User: The target is a DUF2470 domain-containing protein from Gordonia.

Target sequence: MPGHEPNSPFADEVVAGVLAHMNGDHADDSLVICKALGDRPDATAAVMTGFDDRVAIFDVTVPEGVVEMRFDWDRPIKDRTDVRMAVVAMFRDAQARLGITPA

Starting nanobody, numbered sequentially: QVQLQESGGGLVQAGGSLRLSCAASGTIVSIDSMGWYRQAPGKEREFVATIDSGGSTNYADSVKGRFTISRDNAKNTVYLQMNSLKPEDTAVYYCAVRISGTSRYVLYITYWGQGTQVTVSS

Predicted starting complex, target first:
């Protein structure tokens, strides 16, 4: 089930665009984030289902089913550029935790 | 790492009652909240009720006064007492358990049960 959307300062159109971009082009990045920062190395898929100015929300496939993970942003979020930069930072932290380096 | 075992569903006539149970087991540090959701055929999953660790409850308007959520913290179990059932309550009922995350990045992880069928005949 999709997670509950927090009260969001973002227009629905902006949220939908960000989700489409993340899930179409960066699903593998989302998986790395959730495996490392969510402490579920056994995850096999992750889909971003929502966000607001405080949290990012993922549905994550693990052996026992689909779980919802909610992550605090590490910085203030005012627009989709801020979301992109925050996700990049989370991805870099996740790579470091897993020992994955850009090749 | 967390398993949810749901029980208590079945077939009941309108006006009747059912009690659902959901027991959480496995690697559990802290349960933040527990709840029930339902999904009727051809519809999206909808919120029914939640109860937090302090016992504070919240209900969907459609079930207020008829359904009662409760929890037993010693057993990590949540219950849904469903009274005055209507055909409109027919759905698969899913248990949800929100557990506090263990890293500084993850606030919560929510686990879902496999669902239990509730059918209310007129």
């Amino acid at each position: 089930m999709p997670g509950h959307e927090p009260n969001s300062p973002f227009a629905d159109e902006v949220v939908a665009g960000v989700l489409a971009h993340m899930n179409g082009d960066h699903a593998d990045d989302s998986l790395v984030i959730c495996k490392a920062l969510g402490d579920r190395p056994d995850a096999t898929a992750a889909v971003m289902t929502g966000f607001d100015d405080r949290v990012a929300i993922f549905d994550v496939t693990v052996p026992e089913g689909v779980v919802e993970m909610r992550f605090d942003w590490d910085r203030p979020i005012k627009d989709r550029t801020d979301v992109r930069m925050a996700v990049v930072a989370m991805f870099r932290d996740a790579q470091a935790r897993l020992g994955i380096t850009p090749a | 790492q967390v398993q949810l075992q749901e029980s208590g569903g079945g077939l009941v006539q309108a006006g009747g009652s059912l009690r659902l149970s959901c027991a959480a087991s496995g690697t559990i540090v802290s349960i933040d909240s527990m709840g029930w959701y339902r999904q009727a055929p051809g519809k999206e999953r909808e919120f029914v009720a939640t109860i937090d660790s302090g016992g504070s409850t919240n209900y969907a308007d459609s079930v207020k006064g008829r359904f009662t959520i409760s929890r037993d913290n010693a057993k990590n179990t949540v219950y849904l007492q469903m009274n005055s059932l209507k055909p409109e309550d027919t759905a698969v009922y899913y248990c949800a358990v929100r557990i506090s995350g263990t890293s500084r990045y993850v606030l919560y992880i929510t686990y879902w049960g496999q669902g239990t069928q509730v059918t209310v005949s007129s």

Model: All structures and binding changes here come from computational prediction, not from laboratory measurement.

User: What happens with tyrosine 105 to aspartate, leucine 107 to alanine and isoleucine 109 to leucine, all in the nanobody's CDR3?

Model: Predicted affinity is far lower. Originally, Tyr105 packs on the target's Leu37 and Phe71 and hydrogen-bonds to its Asp93, Leu107 lies against its Asp72, and Ile109 against its Val67 and Met69. Smaller side chains at 105 and 107 may sacrifice packing, but the candidate has no reliable pose, and the substitutions cannot be judged separately.

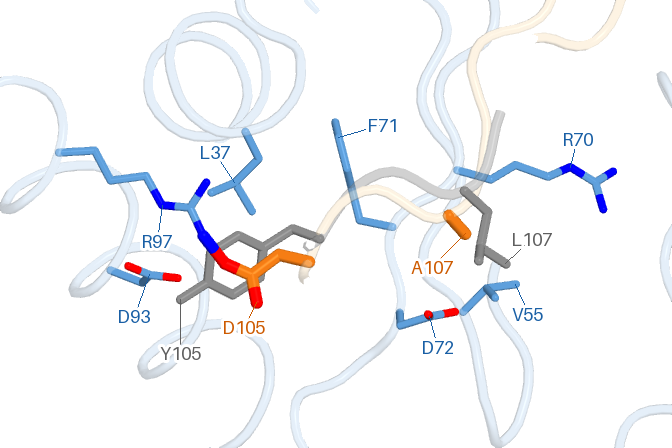
Tyrosine 105 to aspartate and leucine 107 to alanine near target Leu37, Phe71 and Asp72, with old side chains gray, new ones orange and target residues blue. Only one of the repeated predictions is pictured each time, with dashes for its possible hydrogen bonds; the text follows the consensus of the predictions, so the two can differ.

User: And tyrosine 105 to glutamine alone?

Model: This candidate is predicted to bind more weakly, and its placement is uncertain. Glutamine can hydrogen-bond but lacks the ring that rests on the target's Leu37 and Phe71, which may matter in this starting loop.

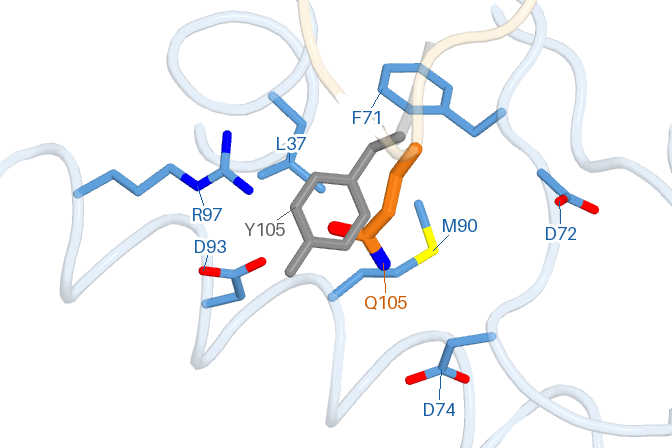
Tyrosine 105 to glutamine near target Leu37, Phe71 and Asp93.

User: What about leucine 107 to proline?

Model: It underperforms in silico, without a dependable pose. Leu107 pairs backbone to backbone with Arg70 in a target strand. Proline has no amide hydrogen and restricts the backbone, so it probably disrupts that pairing.

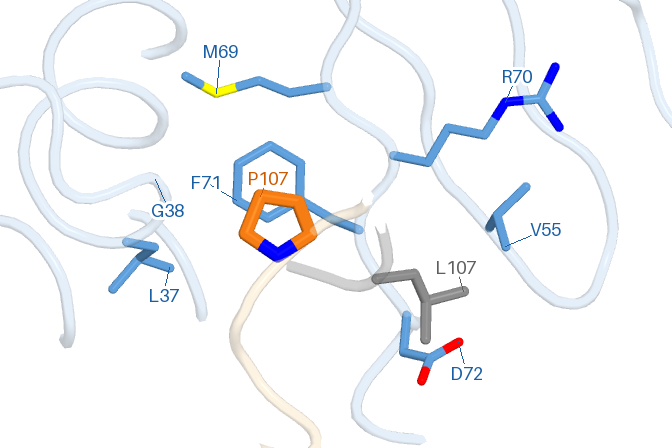
Leucine 107 to proline, laid onto the earlier pose, near target Arg70 and Asp72.

User: How does tyrosine 105 to valine fare?

Model: It is predicted to be strongly deleterious. No clear docking emerges, but valine is likely too short to cover the target's Leu37 and Phe71, and it cannot hydrogen-bond to Asp93 there.

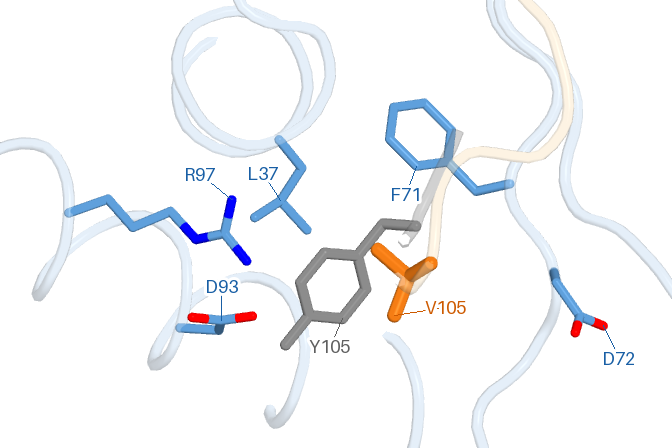
Tyrosine 105 to valine near target Leu37, Phe71 and Asp93.

User: Suppose CDR3 takes arginine 98 to glutamate, isoleucine 109 to threonine and threonine 110 to arginine.

Model: The combination is predicted to be neutral, so the starting design remains the baseline. Glu98 removes a positive charge near the target's Arg70 but makes no lasting contact. Thr109 still packs on the target's Val67 and Met69. Arg110 keeps the backbone bond to the target's Glu68 and adds a salt bridge with it, yet brings positive charge back near Arg70. Gains and costs may cancel.

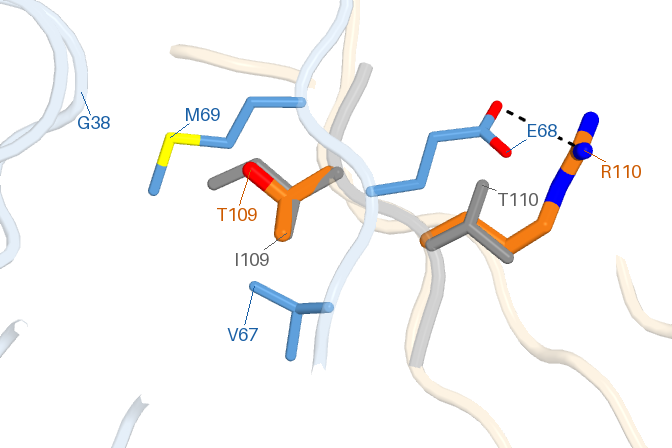
Isoleucine 109 to threonine and threonine 110 to arginine near target Val67, Glu68 and Met69.

User: What of serine 103 to asparagine, tyrosine 105 to phenylalanine and threonine 110 to asparagine?

Model: That candidate is predicted to bind far more weakly. In the baseline, Ser103 in CDR3 hydrogen-bonds to the target's Leu37 backbone, Tyr105 to its Asp93, and Thr110 to its Glu68 backbone. With no trustworthy new pose, it is unclear which substitution disturbs these bonds.

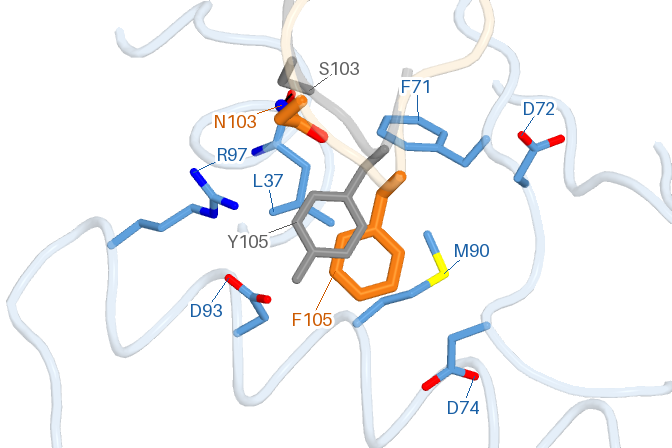
Tyrosine 105 to phenylalanine and serine 103 to asparagine near target Leu37 and Asp93.

User: And tyrosine 105 to phenylalanine by itself?

Model: Predicted affinity is much lower, and the pose is unresolved. Only the hydroxyl is removed, which suggests that its bond to the target's helical Asp93 helps anchor this version of the loop.

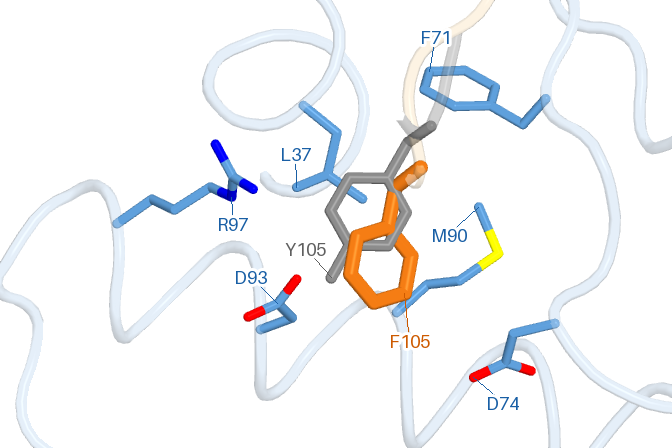
Tyrosine 105 to phenylalanine near target Phe71 and Asp93.

User: How about valine 106 to threonine, leucine 107 to valine and tyrosine 111 to asparagine?

Model: Together they underperform badly in silico. In the baseline's CDR3, Val106 touches the target's Phe71, Leu107 its Asp72, and Tyr111 its Glu64 and Val67. Smaller or more polar replacements could erode this packing, though no credible pose shows how.

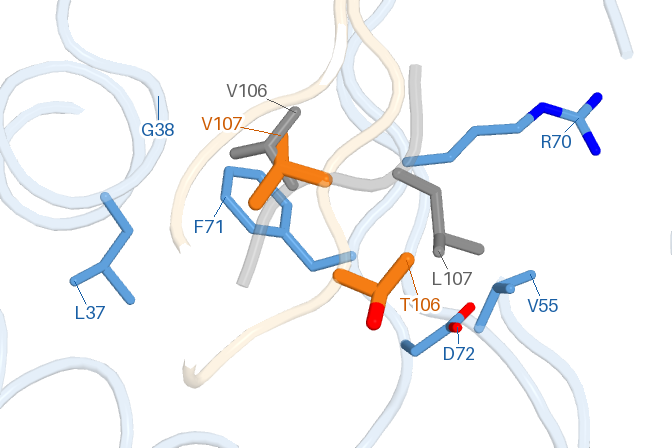
Leucine 107 to valine and valine 106 to threonine near target Phe71 and Asp72.

User: What does aspartate 52 to serine do in CDR2?

Model: It is predicted to be deleterious, leaving the docking uncertain. The nanobody's Asp52 has no consistent contact with the target, so contacts do not explain this.

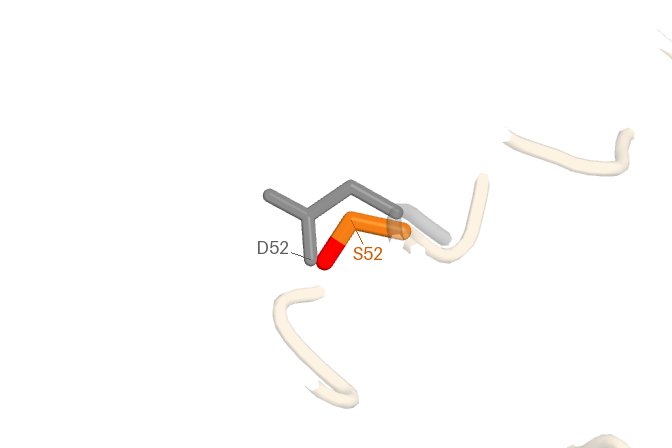
Aspartate 52 to serine, with no target residue close enough to draw.

User: And threonine 110 to histidine?

Model: Predicted affinity is far lower, with no convincing pose. Thr110 bonds through its backbone to the target's Glu68. Its branched side chain favors an extended strand, which histidine may support less well.

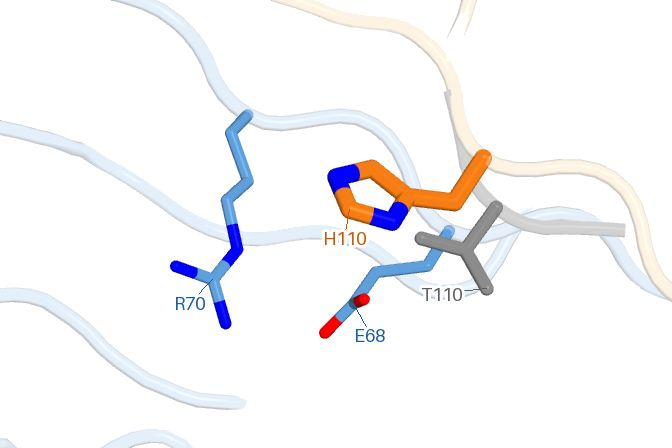
Threonine 110 to histidine near target Glu68 and Arg70.

User: What comes of valine 106 to glycine?

Model: This candidate is predicted to bind more tightly and becomes the baseline. Val106 packs on the target's Phe71, whereas glycine only grazes its Arg70 and Asp72. The nanobody's Arg104 gains a salt bridge to target Asp93, and its framework Tyr37 bonds to the backbone of target Pro2. Leu107 gives up its Arg70 backbone bond and settles on the target's Gly38, Met69 and Phe71. Glycine's flexibility plausibly permits this rearrangement.

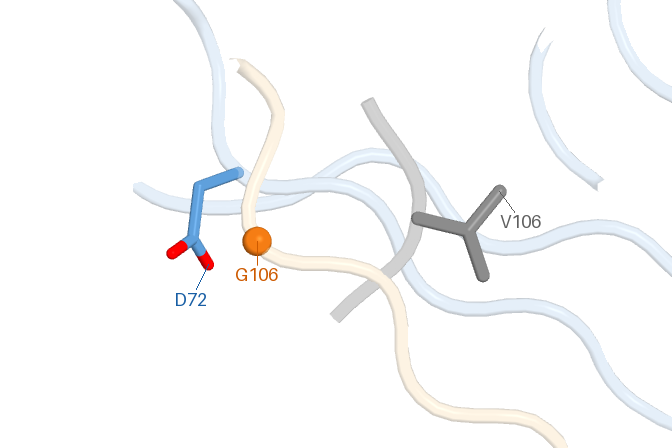
Valine 106 to glycine near target Asp72, with the old binder laid onto the new pose.

User: On that baseline, what about threonine 110 to arginine?

Model: It is predicted to be highly deleterious. Thr110 here packs on the target's Pro2 and pairs with its Glu68. The new placement is unreliable, but arginine may suffer near the target's Arg70; the earlier neutral combination also removed the nanobody's Arg98.

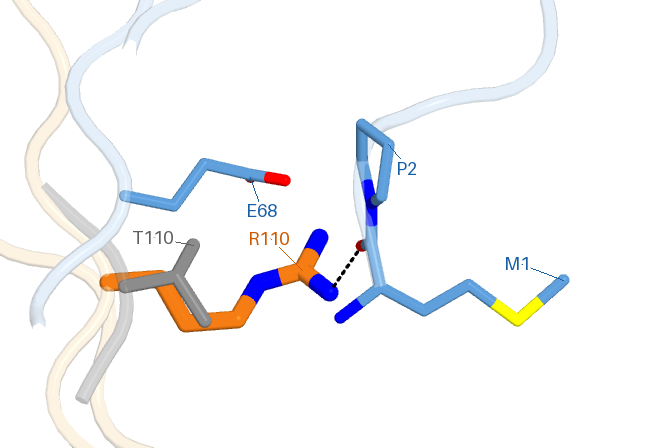
Threonine 110 to arginine near target Met1, Pro2 and Glu68.

User: And leucine 107 to serine?

Model: The candidate is predicted to bind much more weakly and finds no definite pose. Small, polar serine probably cannot replace leucine on the target's largely nonpolar patch of Gly38, Met69 and Phe71.

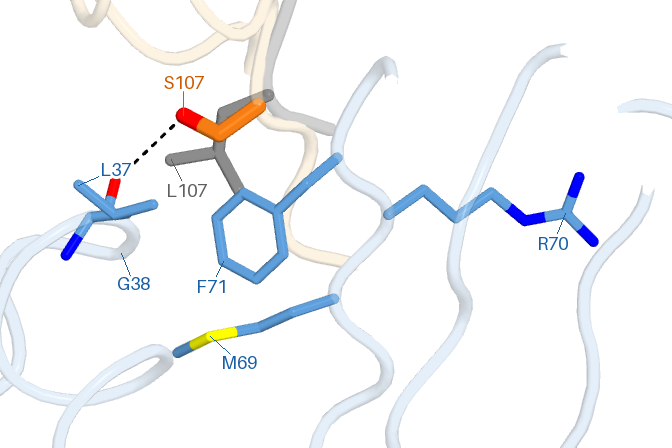
Leucine 107 to serine near target Gly38, Met69 and Phe71.

User: How does tyrosine 105 to leucine do?

Model: It outperforms the baseline by a wide margin in silico and takes its place, keeping Gly106. Tyrosine's packing on the target's Leu37, Phe71, Asp74 and Met90 disappears, as do its bonds to Asp72 and Asp93, and leucine makes no steady contact. Instead, the nanobody's Thr102 hydrogen-bonds to target Asp39, and its Ser103 packs on target Leu37. The contacts hardly explain so large a gain, but with glycine next door the loop seems able to dock without tyrosine.

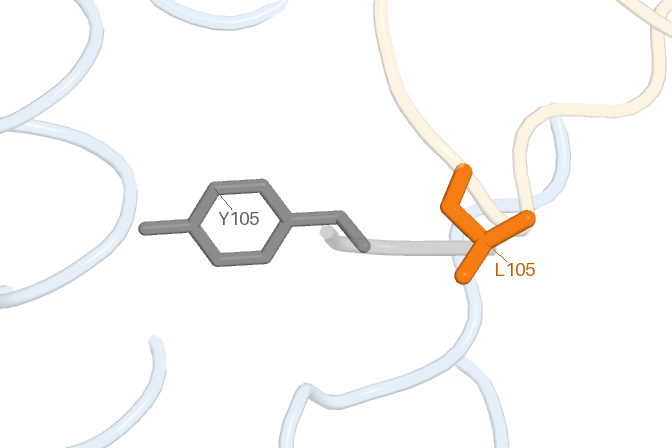
Tyrosine 105 to leucine, with the old binder laid onto the new pose and no target residue close enough to draw.

User: What does threonine 110 to arginine do in this setting?

Model: Predicted affinity is again far lower. Threonine's backbone pairs with the target's Glu68, while the arginine candidate cannot be placed reliably. The nanobody's Arg98 is still present, so crowded positive charge remains a possible cause.

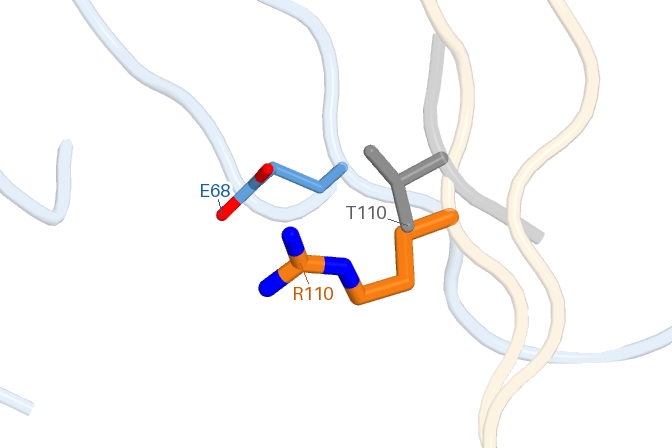
Threonine 110 to arginine near target Glu68.

User: What about leucine 105 to tyrosine, glycine 106 to leucine and tyrosine 108 to aspartate?

Model: The set is predicted to be beneficial and becomes the baseline, with a shifted pose. Tyr105 regains the target's Leu37 and Asp93 and takes over the Asp72 backbone bond from Gly106. Leu106 covers the target's Gly38, Met69 and Phe71. Asp108, also in CDR3, keeps tyrosine's backbone bond to the target's Arg70 and adds a salt bridge with it, although Thr102 loses target Asp39. Nonpolar packing and complementary charge both look helpful, but no single substitution can be credited.

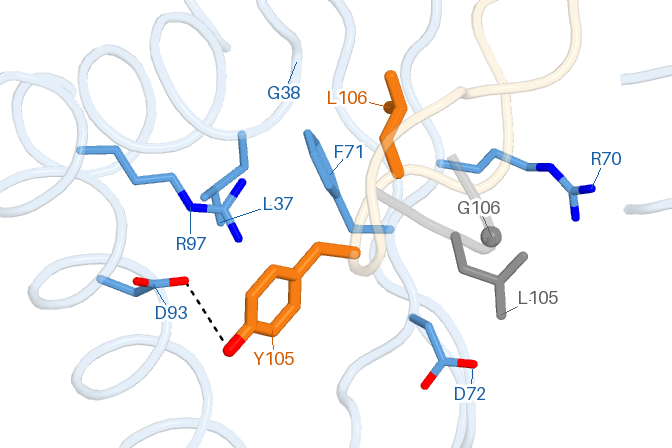
Leucine 105 to tyrosine and glycine 106 to leucine near target Leu37, Gly38, Phe71 and Asp93, with the old binder laid onto the new pose.

User: And valine 97 to proline, arginine 98 to asparagine and leucine 107 to glutamate?

Model: This candidate underperforms severely in silico, with no settled pose. In the baseline's CDR3, Val97 brushes the target's Met1 and Arg98 packs on it, while Leu107 rests on the target's Val55, Arg70, Phe71 and Asp72. Glutamate could be repelled by Asp72, and proline could distort the loop's base; their effects are not separable.

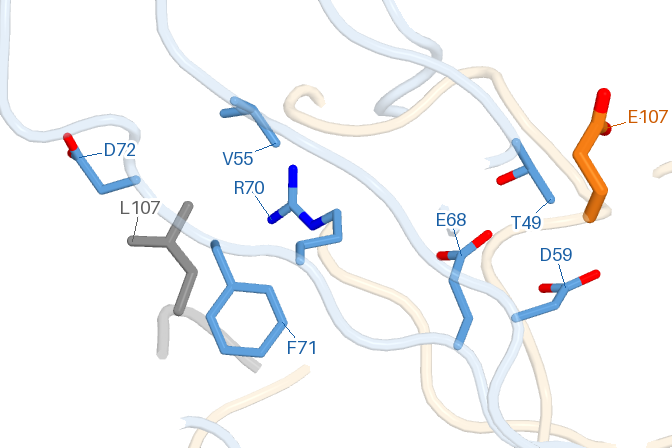
Leucine 107 to glutamate, laid onto the earlier pose, near target Val55, Arg70 and Asp72.

User: What happens with leucine 106 to tyrosine?

Model: Predicted affinity is lower. Tyrosine keeps leucine's contacts with the target's Gly38, Met69 and Phe71, reaches Leu37 and hydrogen-bonds to the Gly38 backbone. These additions do not explain the decline, though the ring may fit less comfortably.

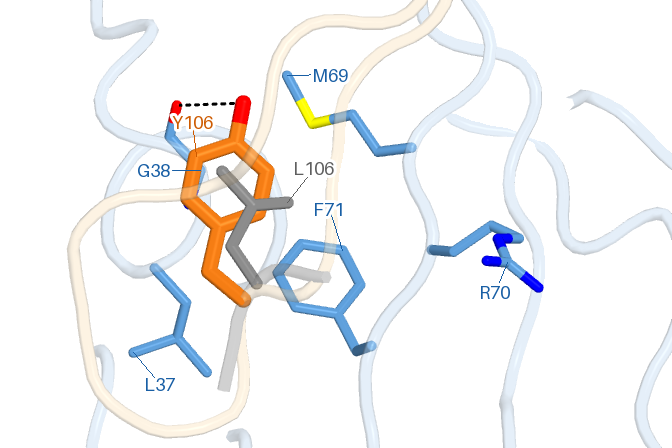
Leucine 106 to tyrosine near target Leu37, Gly38, Met69 and Phe71.

User: Which design comes out best, and what does this target want?

Model: The best differs from the start by valine 106 to leucine and tyrosine 108 to aspartate. It is predicted to bind far more tightly, with a confidently modelled interface.

Final sequence: QVQLQESGGGLVQAGGSLRLSCAASGTIVSIDSMGWYRQAPGKEREFVATIDSGGSTNYADSVKGRFTISRDNAKNTVYLQMNSLKPEDTAVYYCAVRISGTSRYLLDITYWGQGTQVTVSS

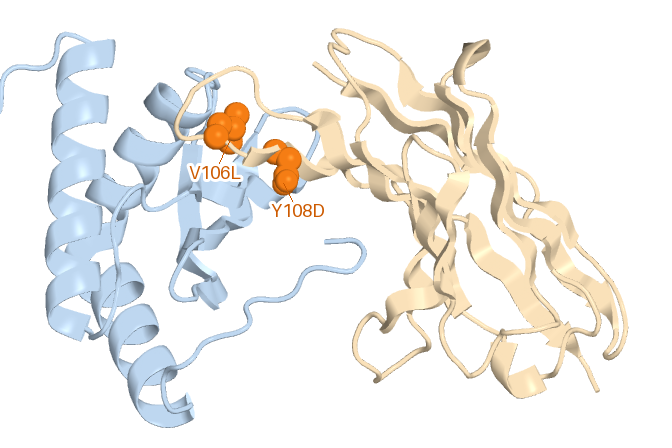
The whole final complex, with the target pale blue, the binder pale orange and side chains that differ from the start as orange spheres.

The predictions favor a CDR3 that runs along the target's strand, with nanobody positions 105, 107, 108 and 110 pairing with the backbone of target Asp72, Arg70 and Glu68. In this arrangement they favor tyrosine at 105 reaching target Leu37 and Asp93, leucine at 106 over Gly38, Met69 and Phe71, leucine at 107 against Val55, and aspartate at 108 facing Arg70. Ile109 and Tyr111 cover target Val67, and threonine suits 110.

They disfavor proline or serine at 107, tyrosine at 106, and histidine or arginine as lone substitutions at 110. Replacing Tyr105 is favored only with leucine beside Gly106, so each preference is best read in the context of its neighbors.